Binder mutations against dynein light chain roadblock

The target is dynein light chain roadblock, from Opisthokonta.

Target sequence: MSCCFIFSPKQAEVEETLKRIQTHKGVIGTIVVNAEGIPIRTTLDNSTTVQYAGLLHQLTMKARSTVRDLDPQNDLTFLRIRSKKHEIMVAPDKEYLLIVIQNPSE

Starting binder sequence: SNKNIDIIEIEFISPKLKGSGKEGKRVHFRAEFPVEAGDDEEYSEEDFEKISKVFKIFLEKVEKKYLQ

Folding the sequences together gives this model.
């Protein structure tokens, strides 16, 4: 008899969420990064993906560590970095980071 | 505006920082940095390194304010 294939509805849910986010006006790209900083999903070219994923993973992990040092029951839930060129939002979800890059808002 | 200076705003929310009440504390930080990229250009690697330094300064301020 076959082994039970473990279905992961979270992967399907993440894919659908990414598609929905990418259709919003102003969204330039979306990236999903694993715990090691490796992009596993992206709508951007490889060079841009690697640059953003590396930087944002490093910054987010440090912010997460800082928040957890204050209280181990605490966790970083949202990070926003806005500049003249881009608005970047990072949402940690378990061991993954959801990164959305969009045009800066006024 | 000076084309060699750009502004970065950093926000995060944490549910249990001091002063947060029942919901997470929203922490906001705004800083300027000298930018190499022109208005029509993407940030260079040097620009990203400067952004990283600003972010680390932000985290130091958070630690000082909330760990103290």
């Amino acid at each position: 008899m076959s082994c039970c294939f473990i279905f992961s509805p979270k992967q399907a849910e993440v894919e659908e969420t990414l598609k929905r986010i990418q259709t919003h006006k102003g969204v330039i790209g979306t990236i999903v990064v694993n715990a090691e900083g490796i992009p596993i999903r992206t709508t951007l070219d490889n060079s841009t993906t690697v640059q953003y994923a590396g930087l944002l993973h490093q910054l987010t992990m440090k912010a997460r560590s800082t928040v957890r040092d204050l209280d181990p029951q605490n966790d970083l839930t949202f990070l926003r970095i806005r500049s003249k060129k881009h608005e970047i939002m990072v949402a940690p979800d378990k061991e993954y980071l959801l990164i959305v890059i969009q045009n800066p808002s006024e | 505006s000076n084309k060699n200076i750009d502004i970065i705003e950093i926000e995060f929310i944490s549910p249990k920082l001091k002063g947060s009440g029942k919901e997470g504390k929203r922490v906001h930080f705004r800083a300027e940095f000298p930018v190499e990229a022109g208005d029509d250009e993407e940030y260079s690697e040097e620009d990203f390194e400067k952004i990283s330094k600003v972010f680390k300064i932000f985290l130091e301020k958070v630690e000082k304010k909330y760990l103290q």

All structures and effects on binding described here are computer predictions, not measurements.

1. What happens to binding of the target when the binder carries I10A? Binding is predicted to deteriorate. The mutation trims a branched hydrophobic side chain on the binder's first strand to a methyl group. Neither version can be placed reliably on the target, so contacts cannot explain the decline. The starting design remains the parent, the design on which the next step builds.

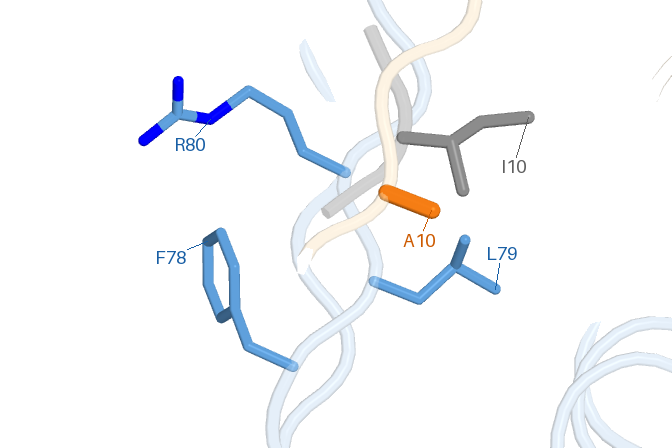
I10A near target Phe78, Leu79 and Arg80, with the parent overlaid on the variant's pose, the old side chain in gray, the new one in orange and target residues in blue. These views use one predicted model apiece and draw its polar contacts as dashes; the discussion ignores those that don't recur across predictions.

2. Which direction does predicted binding move with E63N? Sharply upward. The parent has no dependable placement, whereas the variant docks with Asn63, on the binder's helix, against target Leu70. A neutral amide is plausibly easier to accommodate beside a leucine than a charged carboxylate, which is costly to take out of water. E63N is carried forward.

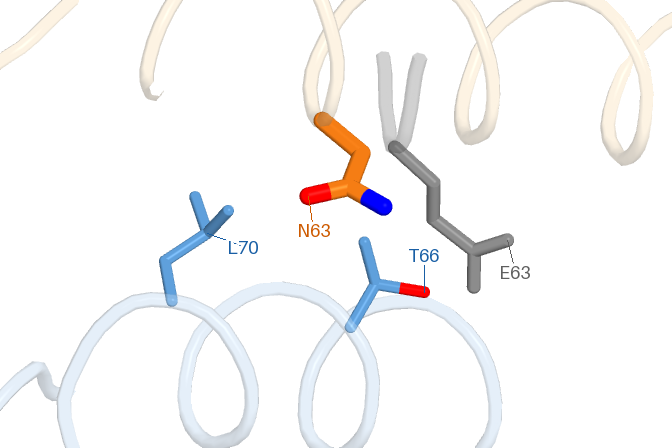
E63N beside target Thr66 and Leu70.

3. How is the thermodynamic favorability of binding affected by S52M? It is computed to be essentially unaffected. Ser52 on the binder's helix only grazes target Leu55 and Leu59, while the longer methionine lies against target Gln58, Leu59 and Lys62. The fuller contact brings no clear benefit, perhaps because restraining a flexible side chain offsets it. The parent keeps Ser52.

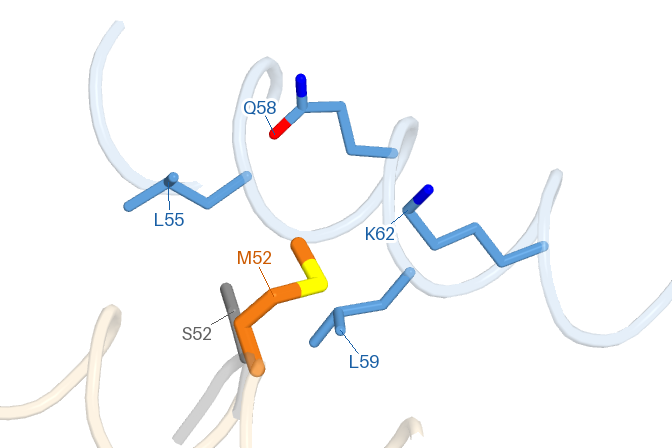
S52M with target Leu55, Gln58, Leu59 and Lys62.

4. How does F55W alter the interaction between the binder and the target? The predicted interaction is greatly diminished. Phe55 on the binder's helix nestles among target Leu59, Ala63 and Leu79, a hydrophobic patch formed by helix and strand residues. With tryptophan, the binder's placement becomes uncertain. The larger indole probably does not fit a space that suits a phenyl ring, and Phe55 stays.

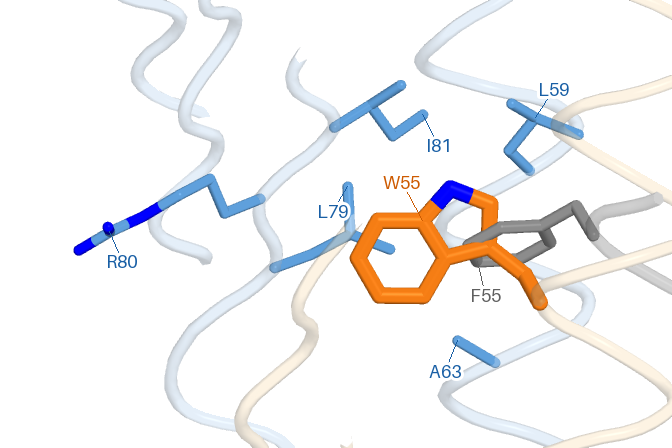
F55W overlaid on the parent's pose, near target Leu59, Ala63, Leu79 and Ile81.

5. What happens to binding when the binder carries F48R? It is predicted to deteriorate severely. Phe48, early in the binder's helix, rests against target Gln51, Tyr52 and Leu55, and the arginine variant yields no reliable complex. A flexible, charged side chain is likely a poor substitute for an aromatic ring on this largely nonpolar surface. The parent is unchanged.

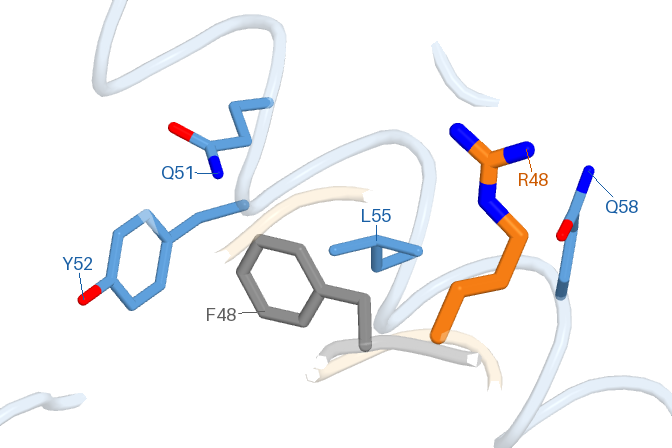
F48R with target Gln51, Tyr52, Leu55 and Gln58.

6. Which direction does modelled binding move with I10F? Downward. Both isoleucine and phenylalanine at this strand position contact target Leu76 and Leu79. Elsewhere, binder Phe48 leaves target Gln51 and meets target Leu56 and Ile88, suggesting that the bulkier ring shifts how the binder sits. Since alanine also fares worse in step 1, the position seems to prefer a hydrophobic side chain of intermediate size. Ile10 is retained.

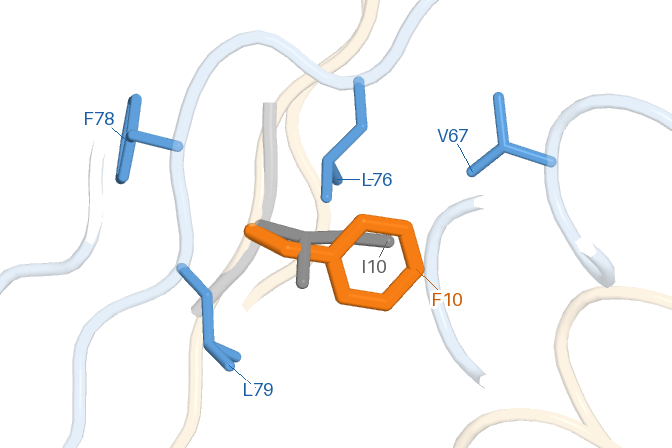
I10F among target Val67, Leu76, Phe78 and Leu79.

7. How is the favorability of binding affected by A37M? It is predicted to go up. Ala37, in a binder loop, just brushes target Lys85, and methionine extends that light contact to target Ser83. Binder Arg30 also trades a like-charge neighbor, target Arg82, for another, Arg80, and binder Leu59 loses contact with target Thr66. A little more buried surface may help, though these contacts do not clearly explain the gain. A37M joins E63N in the parent.

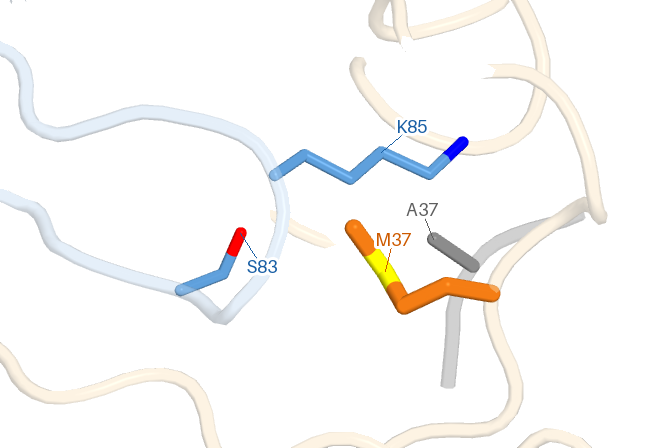
A37M beside target Ser83 and Lys85.

8. How does E42S alter the interaction with the target? It leaves the computed interaction about the same. Binder Glu42, a loop residue, hydrogen-bonds to target Lys85 through its backbone, and serine does likewise. A backbone bond needs no particular side chain, which probably explains why the carboxylate can be spared. The mutation is not kept.

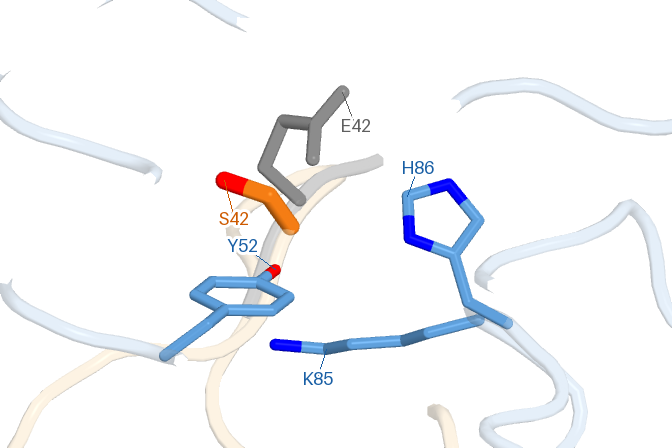
E42S with target Tyr52, Lys85 and His86.

9. What happens to binding of the target when the binder carries F48Q? Binding is expected to deteriorate badly. Without the ring that lies against target Gln51, Tyr52 and Leu55, the binder again has no trustworthy docking position. Glutamine is neutral, so charge alone is unlikely to account for the arginine result in step 5. Both point to the loss of hydrophobic, aromatic packing, and the parent keeps Phe48.

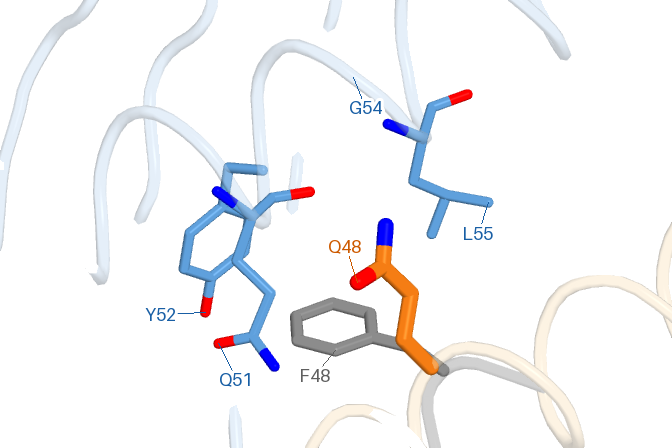
F48Q overlaid on the parent's pose, near target Gln51, Tyr52 and Leu55.

10. Which direction does predicted binding move with D47E? Nowhere; it stays roughly flat. Asp47 on the binder's helix forms a salt bridge with target Lys85, and the longer glutamate preserves it. Binder Gly38 loses its backbone hydrogen bond to that lysine, and binder Tyr43 loses contact with target Ile88, at no evident net cost. Either acid appears able to reach the positive charge. Asp47 stays.

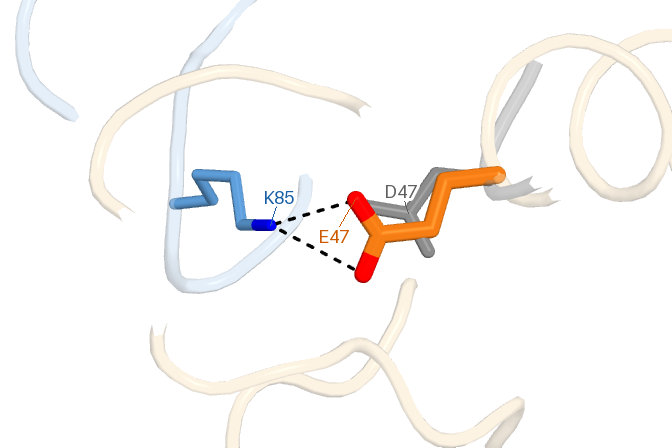
D47E beside target Lys85.

11. How is the thermodynamic favorability of binding affected by E9D? It is predicted to change very little. Glu9 on the binder's first strand forms salt bridges with target Arg80 and Arg82 and pairs its backbone with that of Arg82. The shorter aspartate directs its salt bridge, packing and backbone pairing to Arg80 alone. Engaging one arginine while staying paired with the target strand seems sufficient. The parent retains Glu9.

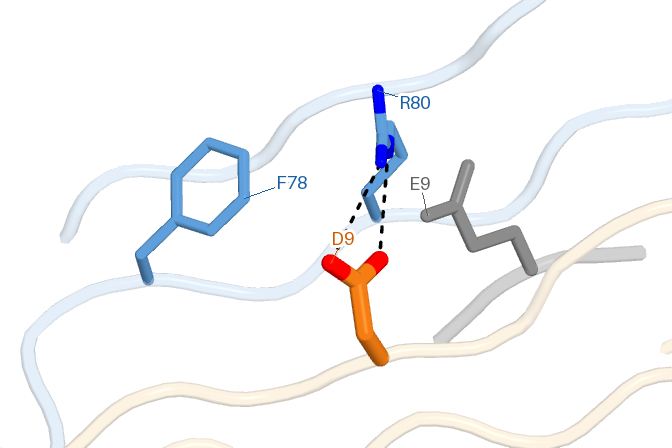
E9D near target Phe78 and Arg80, with the parent overlaid on the variant's pose.

12. How does Y43L alter the interaction between the binder and the target? The modelled interaction is diminished. Tyr43 reaches from a binder loop into a site made of target Tyr52, Ser83, Lys85, His86 and Ile88, hydrogen-bonding to Ser83 and the backbone of His86. Leucine keeps only the Tyr52 contact. Elsewhere, binder Glu9 settles against target Arg80, and binder Glu42 gains a hydrogen bond to target Thr48 but approaches the like charge of target Asp45. The site probably needs tyrosine's broad ring, its hydroxyl or both, and Tyr43 is kept.

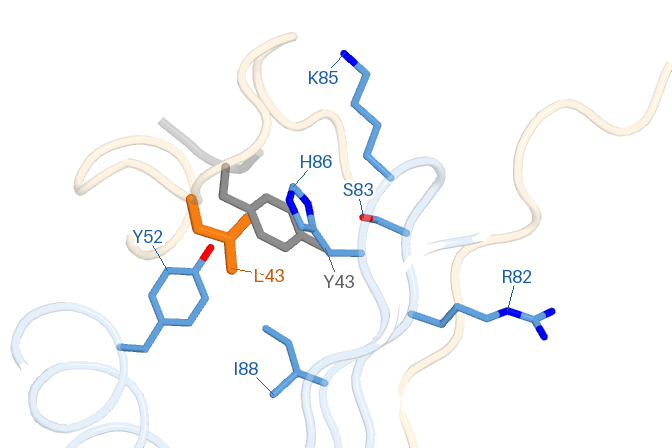
Y43L among target Tyr52, Ser83, Lys85, His86 and Ile88.

13. What happens to binding when the binder carries D6L? It is predicted to improve greatly. Asp6 on the binder's first strand touches target Lys84 and hydrogen-bonds to its backbone, whereas leucine lies against target Ile81. Binder Arg30 also moves clear of the like-charged target Arg80, and binder Gly38 loses its backbone bond to target Lys85. Hydrophobic burial against the isoleucine likely outweighs the lost polar contacts, possibly helped by reduced repulsion. D6L is added to the parent.

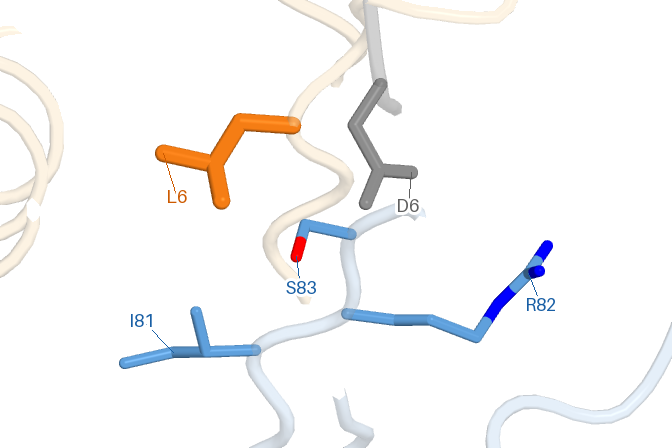
D6L near target Ile81, Arg82 and Ser83, with the parent overlaid on the variant's pose.

14. Which direction does computed binding move with E42D? Neither way; it holds about level. Both acids at this loop position make a backbone hydrogen bond to target Lys85 and another hydrogen bond to target His86, so the shorter side chain appears to do the same job. Binder Gly38 regains its bond to target Lys85 without clear benefit. The parent is unchanged.

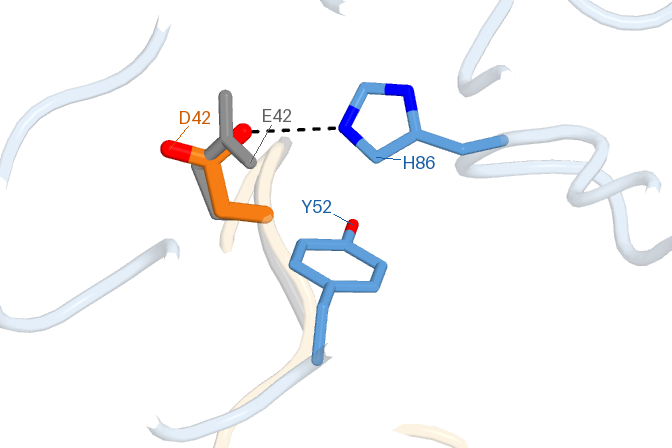
E42D with target Tyr52 and His86.

15. How is the favorability of binding affected by I7T? It is predicted to be largely unaffected. Ile7 on the binder's first strand pairs backbone to backbone with target Arg82 and also leans against that residue. Threonine gives up the packing but keeps the pairing. Both are beta-branched and suit a strand, so the backbone bond is probably what matters here. Ile7 stays.

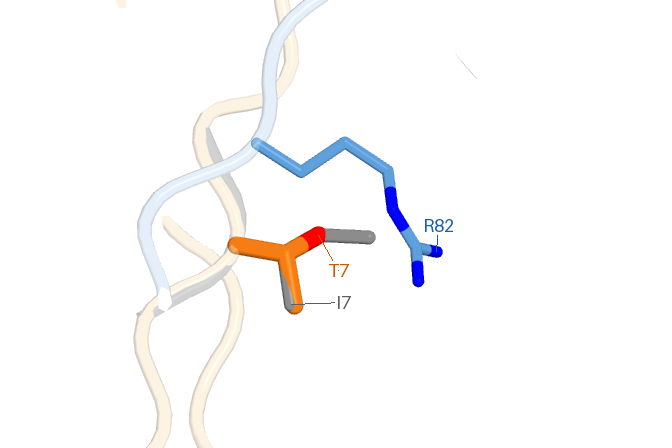
I7T beside target Arg82.

16. How does E9M alter the interaction with the target? It leaves the predicted interaction much as it is. In the current parent, Glu9 engages target Arg80 through backbone pairing, packing and a salt bridge. Methionine keeps the first two and replaces the salt bridge with contact to target Phe78, while binder Gly38 recovers its bond to target Lys85. Nonpolar contact may offset the lost charge pair, or that pair may contribute little. The mutation is not carried forward.

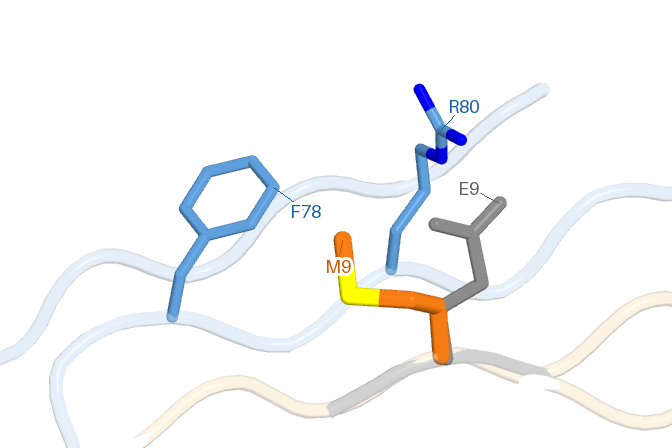
E9M with target Phe78 and Arg80.

17. What happens to binding of the target when the binder carries E42Q? Binding is expected to stay level. Glutamine keeps the loop's backbone hydrogen bond to target Lys85 but drops the bond to target His86, and binder Gly38 again bonds to target Lys85. Together with the serine and aspartate results, this suggests that neither charge nor the His86 bond matters much at this position. The parent keeps Glu42.

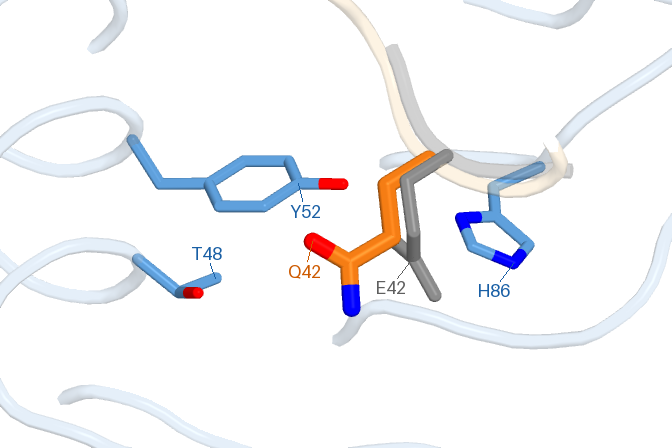
E42Q with target Thr48, Tyr52 and His86.

The best design in the series carries D6L/A37M/E63N and is predicted to bind far better than the starting design, with a confidently modelled interface.

Its sequence: SNKNILIIEIEFISPKLKGSGKEGKRVHFRAEFPVEMGDDEEYSEEDFEKISKVFKIFLEKVNKKYLQ

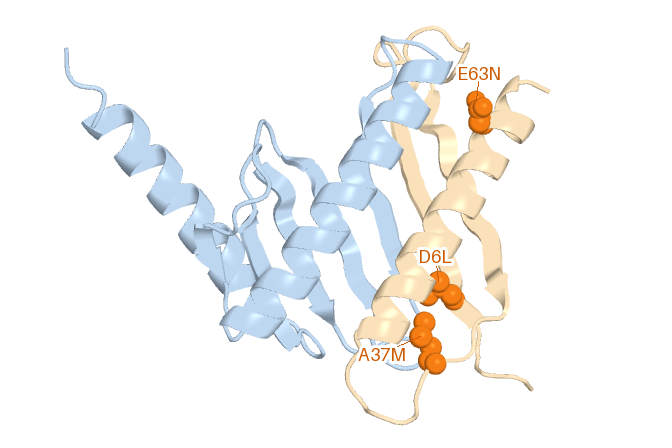
The whole final complex, with the target in pale blue, the binder in pale orange and the side chains of D6L/A37M/E63N as orange spheres.

The predictions favor a binder that pairs a strand with the target and lays a helix across the neighboring hydrophobic surface. On the strand, binder residues 7, 9, 11 and 13 make backbone bonds along the target from Asp75 to Arg82, and positions 7 and 9 tolerate the replacements tried. Binder positions 6 and 10 do best with mid-sized aliphatic side chains: leucine against target Ile81 and isoleucine against target Leu79.

On the binder's helix, the favored residues are Phe48 against target Tyr52 and Leu55, and Phe55 against target Leu59, Ala63, Leu79 and Ile81. Neutral asparagine is strongly preferred to glutamate at binder position 63, although its contact with target Leu70 is not among those of the final complex. Around target Ser83 to His86, the predictions favor binder Tyr43 for packing and hydrogen bonds and methionine over alanine at position 37, with either acid at position 47 able to pair with target Lys85.

The changes to avoid in the binder are polar or charged replacements for Phe48, a larger ring at 55, a much smaller or bulkier side chain at 10, leucine in place of Tyr43, and a return to the acids at 6 and 63. The replacements tried at 42 and 52 make little difference to predicted binding.